Biochemist: The target is the ferric uptake regulation protein of Pseudomonadota, which controls bacterial genes in response to iron. Where does our 78-residue minibinder sit on it?

Structural biologist: On a mostly helical surface, where prolines and tyrosines lie among charged side chains, many of them arginines. Every structure and effect on binding we discuss is a computed prediction, with nothing measured.

Biochemist: The target sequence is: MARQRSDHAFAPHDHRRCITAALLEAQRICRQNKGRLTQQRQRVLELIWRSHKPVGAYAILEQLRSEGFNGAPPTVYRALEFLLKQGLIHRLESLNAYTGCAHPGAQHTGQFLICSGCQKIAELDDPKVNHAISSSAARHGFEAAYQVIEIRGLCPRCQEHHHAG

The starting binder is: SLTASEALDEIMDDMIKNETFQGMTEQEFLKFAADKLLAQGYSRQEAANALREMHAKNDSGDEEDKEAYEAVIAELEN

The two are predicted to dock like this:
């Protein structure tokens, strides 16, 4: 709670995104959901977390092949679909790329802040935004199934560099 | 010349590279790739065999994966 008020989502010391912690949490969630976190699915998740930037499907495929995995393209696709279904990663539509989920377990609203300076991603899960969208859709008689909100801008650190230049 | 399996690999690499897979189920992905094989002149049986080989090389025991492959193979073989 204090972390949300005192730290920005782009803070450089966000230890919750440590690869080891992310993999342990993935194992727990998959066991609870009776999903099989195979060696390849775990490696794909690890590659996504190691990137520090959103990573595309083809880059994952090439890295897996370089590591001796005998993966066909559908194997990468299935791993990504599995990880999305488990709520362990998010797809960034504007970048055609994937990023690790900082709060895994349940699929959120798909709201993201994307820093144009460093490509870091923050998940935005704001009840006021969620309510405004659902209320507006309902006023038009529209049943919303999902949404994607991707906001481009500058994180606090990149603002400092941008204003100095 | 490429075998059907080699051609399927290239088709699927292109689908991943070009983000063609977005919005598809696995069955739709496999069918799209098989249709590309047919358009390149491979027979329906060659396409079915290529899918079998790909599934066998990458079989993880996943029932949904197996069902997707079997559905497309069955459509190719009638």
């Amino acid at each position: 709670m204090a972390r949300q008020r005192s730290d920005h989502a782009f803070a450089p010391h966000d230890h919750r995104r440590c690869i080891t912690a992310a993999l342990l949490e993935a194992q727990r969630i998959c066991r609870q959901n009776k999903g099989r976190l195979t060696q390849q699915r775990q490696r794909v998740l690890e590659l996504i977390w190691r990137s520090h930037k959103p990573v595309g499907a083809y880059a994952i495929l090439e890295q897996l092949r370089s590591e001796g995995f005998n993966g066909a393209p559908p194997t990468v696709y299935r791993a990504l679909e599995f990880l999305l279904k488990q709520g362990l990663i998010h797809r960034l539509e504007s970048l055609n790329a994937y990023t690790g989920c900082a709060h895994p377990g349940a699929q959120h609203t798909g709201q993201f802040l994307i820093c144009s300076g460093c490509q870091k991603i923050a998940e935005l899960d704001d009840p006021k935004v969620n309510h405004a969208i659902s209320s507006s859709a309902a006023r038009h008689g529209f049943e919303a199934a999902y949404q994607v909100i991707e906001i481009r801008g500058l994180c606090p650190r990149c603002q400092e560099h941008h204003h100095a230049g | 010349s490429l075998t059907a399996s080699e051609a399927l690999d290239e088709i699927m690499d292109d689908m991943i590279k070009n983000e063609t897979f977005q919005g598809m189920t696995e069955q739709e992905f496999l069918k799209f790739a098989a249709d590309k094989l047919l358009a390149q002149g491979y027979s329906r049986q060659e396409a079915a065999n290529a899918l079998r080989e790909m599934h066998a090389k990458n079989d993880s025991g996943d029932e949904e994966d197996k069902e997707a492959y079997e559905a497309v193979i069955a459509e190719l073989e009638n």

The first design combines the binder mutations Thr25Val and Leu30Ile. How does it fare?

Structural biologist: The pair is predicted to be damaging. Binder Thr25, in a loop, and Leu30, in helix 2, only graze target Tyr77 and Pro74 respectively. The variant cannot be placed reliably, and such light contacts don't explain why. The start remains our baseline, the best design so far.

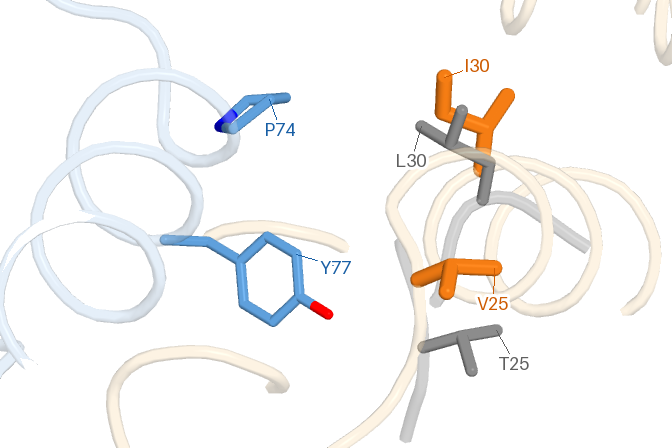
Thr25Val and Leu30Ile are shown near target Pro74 and Tyr77, with old side chains gray, new ones orange and target residues blue. Only one of the repeated predictions is pictured each time, with dashes for its possible hydrogen bonds; the text follows the consensus of the predictions, so the two can differ.

Biochemist: What about Glu64Arg, in helix 4?

Structural biologist: This too is predicted to be damaging. Binder Glu64 has no consistent partner, and the variant's placement is uncertain. A positive charge may be unwelcome near this arginine-rich site.

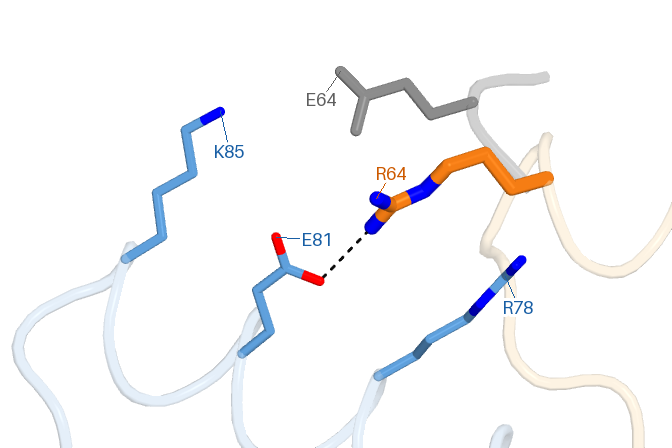
Glu64Arg is shown with target Arg78, Glu81 and Lys85.

Biochemist: And Asp13Asn with Lys17Arg, both in helix 1?

Structural biologist: They are predicted to be tolerated, with no real change, so the baseline stays. At binder position 13, a salt bridge to target Arg65 becomes a hydrogen bond, while binder Asp9 picks up a salt bridge to that arginine, perhaps compensating. The new Arg17 still rests against target Tyr58 and adds a hydrogen bond to it.

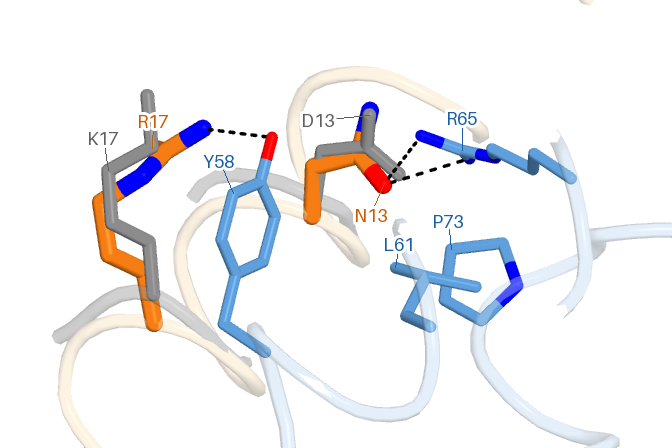
Asp13Asn and Lys17Arg appear beside target Tyr58, Leu61, Arg65 and Pro73.

Biochemist: What does Glu26Phe do in helix 2?

Structural biologist: That mutation is predicted to be advantageous, and it enters the baseline. The glutamate lies against target Arg78 and forms a salt bridge with it. Phenylalanine gives up the charge pairing but packs against both Arg78 and Pro74, and gains a backbone hydrogen bond with target Glu81. Binder Glu64 now pairs with Arg78, and binder Ser60 makes a backbone hydrogen bond with target Arg36. The ring probably helps by covering nonpolar surface while other acids satisfy the arginine.

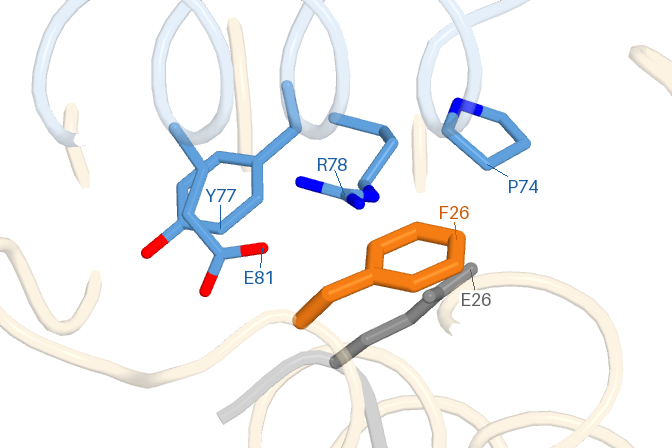
Glu26Phe is drawn with target Pro74, Tyr77, Arg78 and Glu81.

Biochemist: How about Asn58Leu, in helix 3?

Structural biologist: Leucine is predicted to be tolerated, without gain, and isn't kept. The asparagine's hydrogen bond to target Asn70 gives way to packing against target Ala72 and Pro74. Binder Phe29 loses Pro74, and binder Lys57 loses its backbone hydrogen bond with Asn70, so the changes may cancel.

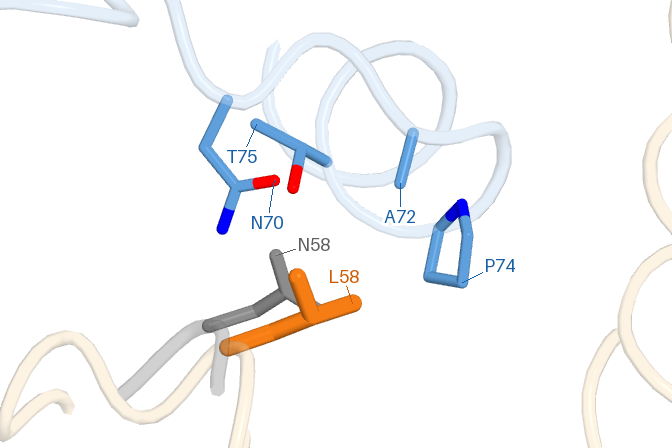
Asn58Leu is shown among target Asn70, Ala72, Pro74 and Thr75.

Biochemist: What happens with Ile16Tyr and Lys17Glu in helix 1?

Structural biologist: Together they are predicted to be severely damaging. Binder Ile16 nestles among target Ala57, Tyr58, Pro73 and Tyr77, and binder Lys17 leans on Tyr58. No dependable arrangement emerges for the variant. Tyrosine may be too bulky for the isoleucine's niche, though the charge reversal could contribute.

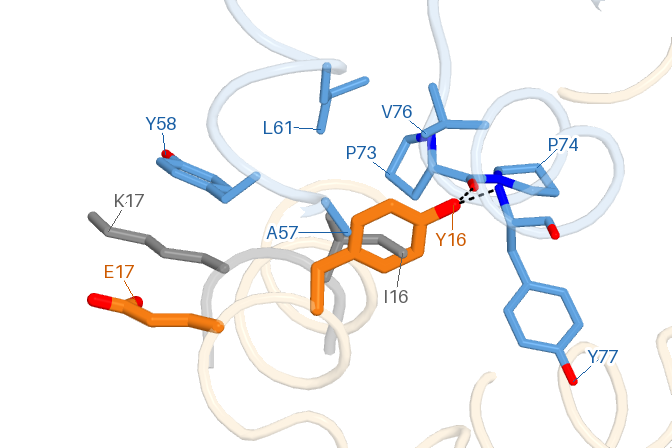
Ile16Tyr and Lys17Glu appear with target residues including Ala57, Tyr58, Pro73 and Tyr77.

Biochemist: And Asp13Tyr with Phe29Ile?

Structural biologist: This design is predicted to be advantageous, so both mutations carry forward. Binder position 13 trades its salt bridge with target Arg65 for hydrogen bonds to target Tyr58 and Glu62 and packing against Tyr58, Leu61 and Pro73. In helix 2, the smaller Ile29 keeps target Tyr77 but lets go of Pro74. Binder Ile16 gains contact with target Val76 and a backbone hydrogen bond with Tyr77, while binder Met24 loses one. Fuller coverage of the nonpolar patch is a plausible reason, but neither mutation can be credited alone.

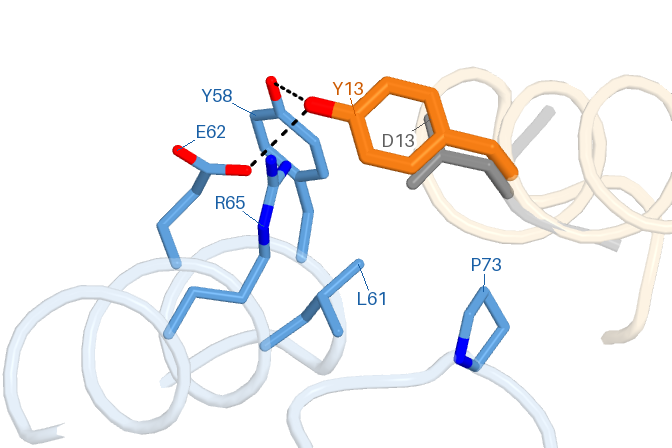
Asp13Tyr is shown with target Tyr58, Leu61, Glu62, Arg65 and Pro73.

Biochemist: What does Met12Phe do in helix 1?

Structural biologist: On this baseline it is predicted to be highly damaging. Methionine touches target Pro73, Pro74 and Tyr77 and has a backbone hydrogen bond with that tyrosine. Phenylalanine keeps only the prolines, and binder Ile16 also loses target Val76 and Tyr77. Despite new contacts elsewhere, the ring seems to disturb the fit around Tyr77 in this setting.

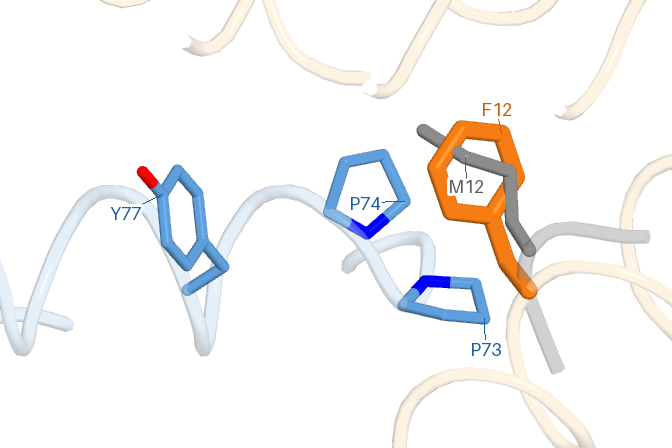
Met12Phe is drawn beside target Pro73, Pro74 and Tyr77.

Biochemist: How do Met15Leu and Phe26Met fare together?

Structural biologist: They are predicted to be strongly damaging. Binder Met15, in helix 1, only brushes target Tyr77, whereas binder Phe26 spans target Pro74, Tyr77 and Arg78. I suspect the loss of the ring, but the variant has no trustworthy placement and the mutations aren't separated.

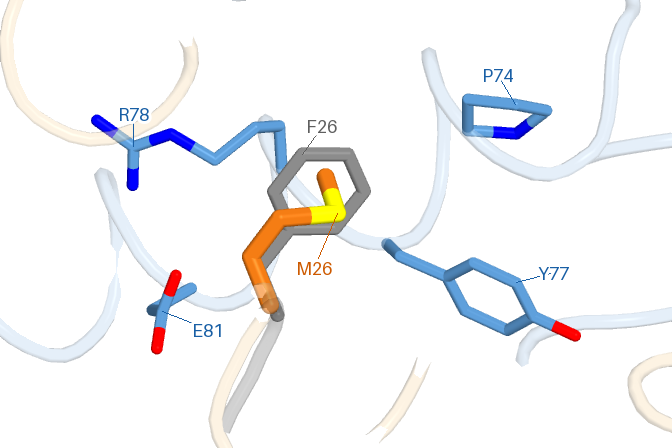
Phe26Met, with the variant superimposed on the earlier design's pose, is shown near target Pro74, Tyr77, Arg78 and Glu81.

Biochemist: What about Phe21Gly and Gln22Gly, in the loop after helix 1?

Structural biologist: The glycines are predicted to be advantageous and join the baseline. Binder Phe21 packs against target Ala57 and Tyr77, and binder Gln22 against target Asn96, while their replacements hardly reach the target. Binder Glu19, however, gives up a hydrogen bond to Asn96, settles against target Gly56 and Ala57, and hydrogen-bonds to the Ala57 backbone. A smaller, more flexible loop may allow that closer approach.

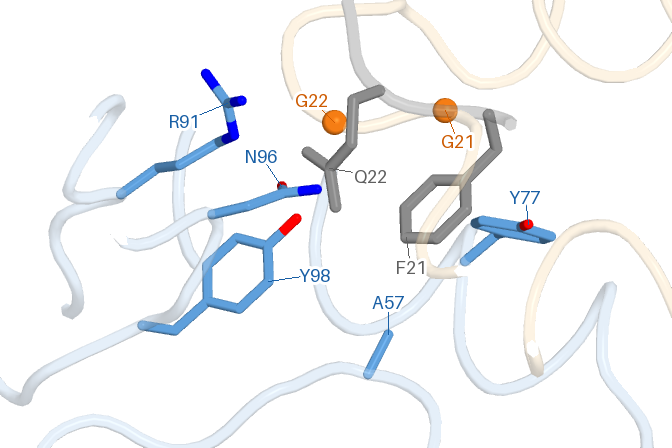
Phe21Gly and Gln22Gly appear with target Ala57, Tyr77, Arg91, Asn96 and Tyr98.

Biochemist: And Met12Tyr with Glu19His?

Structural biologist: That combination is predicted to be very damaging. Binder Tyr12 retains target Pro73 and Pro74 but loses Tyr77. Binder Glu19 hydrogen-bonds to the backbone of target Ala57 and Tyr58, a role that suits a carboxylate, whereas histidine merely skims target Asn96. Binder Phe26 also loses Pro74 and Tyr77. Either mutation could be responsible.

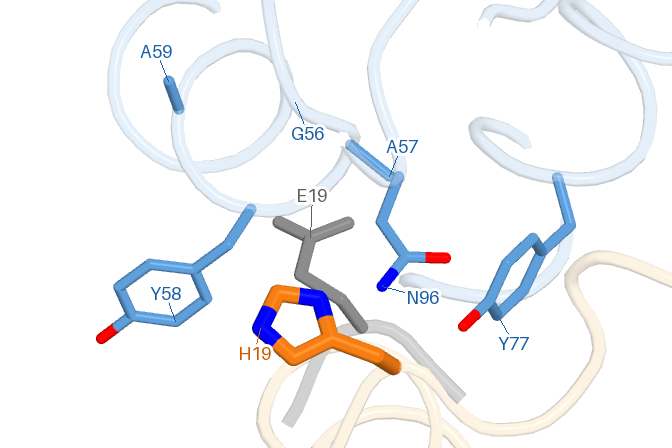
Glu19His is shown with target Gly56, Ala57, Tyr58, Ala59, Tyr77 and Asn96.

Biochemist: What comes of Met15Gly with Ile16Ala?

Structural biologist: Shrinking both is predicted to be damaging. Binder position 15 stays marginal. Ala16 keeps target Pro73 and the backbone hydrogen bond with target Tyr77, but lacks isoleucine's packing against Ala57, Tyr58, Leu61, Val76 and Tyr77. That likely leaves the niche underfilled, and glycine may also loosen the helix.

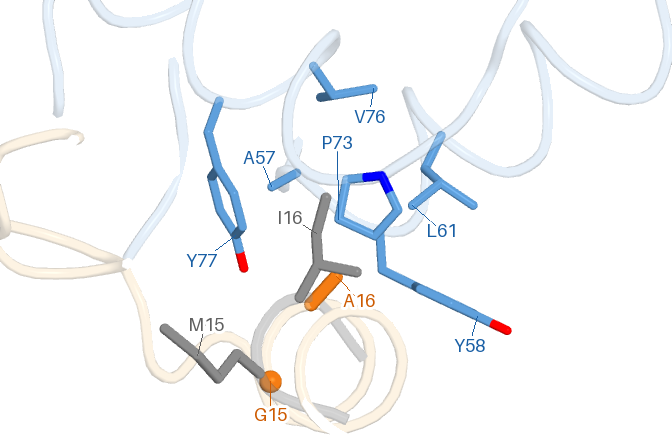
Met15Gly and Ile16Ala are drawn with target Ala57, Tyr58, Leu61, Pro73, Val76 and Tyr77.

Biochemist: How about Lys17Gln with Phe26Pro?

Structural biologist: The prediction is that they are damaging. Binder Gln17 still lies on target Tyr58, but Pro26 touches only target Glu81, abandoning Pro74, Tyr77 and Arg78. Binder Tyr13 also loses Tyr58, though it gains a hydrogen bond to target Arg65. The missing aromatic ring is again a reasonable suspect.

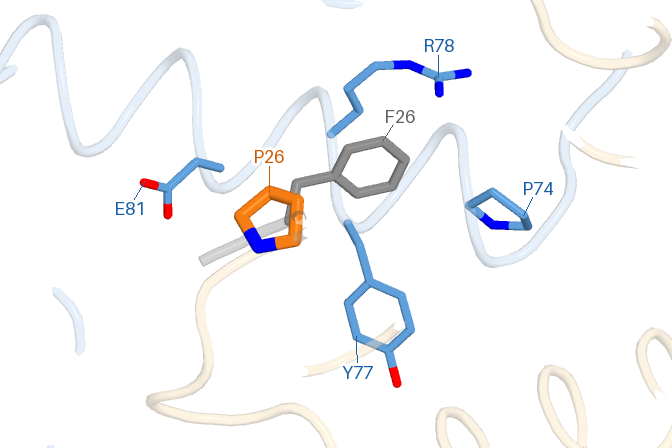
Phe26Pro appears beside target Pro74, Tyr77, Arg78 and Glu81.

Biochemist: And Lys17Leu by itself?

Structural biologist: It is predicted to be tolerated, level with the baseline, which stands. Leucine rests on target Tyr58 as lysine does, suggesting that this contact relies on the hydrocarbon chain more than the charge.

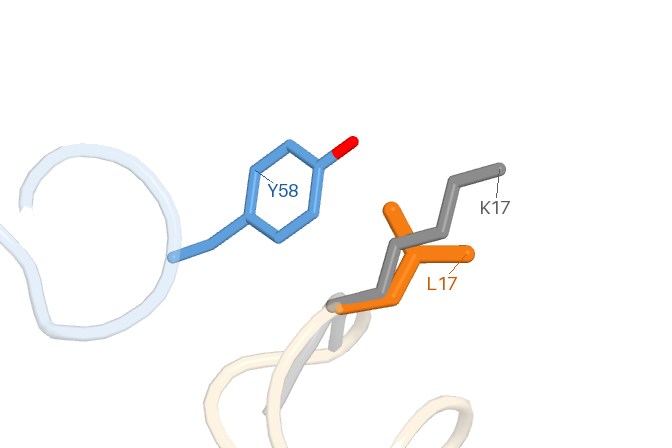
Lys17Leu is shown next to target Tyr58.

Biochemist: What about Met12Phe together with Asn58His?

Structural biologist: The pair is predicted to be tolerated, making little difference, and isn't adopted. Here binder Phe12 keeps target Tyr77 as well as Pro73 and Pro74. Binder His58 holds Pro74 without asparagine's hydrogen bond to target Thr75, and binder Tyr13 loses target Tyr58. Keeping Tyr77 may explain the contrast with the earlier Met12Phe design, though either the glycine loop or the histidine could be what permits it.

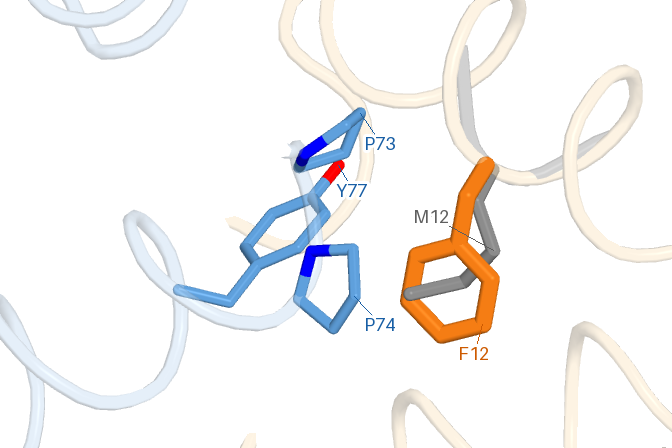
Met12Phe is shown with target Pro73, Pro74 and Tyr77.

Biochemist: And Tyr13Asp with Ser60Asp?

Structural biologist: These are predicted to be tolerated, with no net benefit, so the baseline holds. Binder position 13 exchanges its broad packing and hydrogen bond to target Tyr58 for a salt bridge with target Arg65. In a binder loop, Asp60 keeps the backbone hydrogen bond with target Arg36 and adds a salt bridge to it. That may offset the lost ring, or the ring may matter less than its contacts suggest.

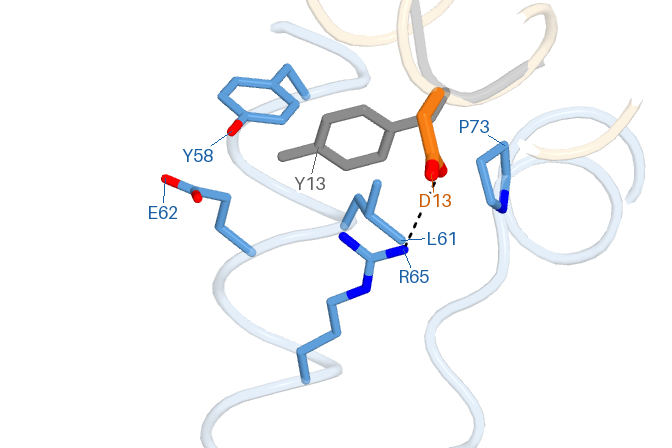
Tyr13Asp is drawn with target Tyr58, Leu61, Glu62, Arg65 and Pro73.

Biochemist: Which design is best overall?

Structural biologist: The one carrying Asp13Tyr, Phe21Gly, Gln22Gly, Glu26Phe and Phe29Ile. It is predicted to be far better than the start, with a confidently modelled interface.

Its sequence is: SLTASEALDEIMYDMIKNETGGGMTFQEILKFAADKLLAQGYSRQEAANALREMHAKNDSGDEEDKEAYEAVIAELEN

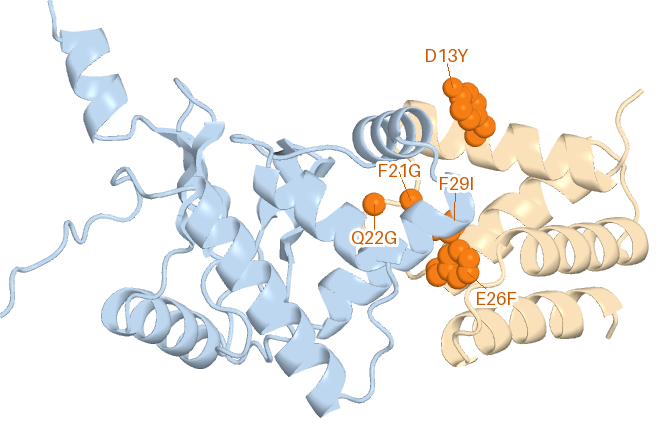
The whole final complex is shown with the target pale blue, the binder pale orange and side chains that differ from the start as orange spheres.

Biochemist: So what does this target want from a binder?

Structural biologist: The predictions favor nonpolar cover over target Pro73, Pro74 and Tyr77, chiefly from methionine at binder position 12, a medium-sized aliphatic like isoleucine at 16, and phenylalanine at 26, supported by Ile29. They also favor binder Glu19 against the target backbone, with glycines at 21 and 22. Around that core, binder Asp62, Glu64 and Asp65 supply negative charge for target Arg41, Arg78 and Lys85. Binder positions 13, 17 and 58 are more forgiving, accepting either polar or packing side chains.

The predictions argue against a positive charge at binder position 64, or a ring at 12 that costs contact with target Tyr77. With less certainty, because the mutations come in pairs, they also discourage enlarging or shrinking Ile16, replacing Glu19, or removing the aromatic ring at 26.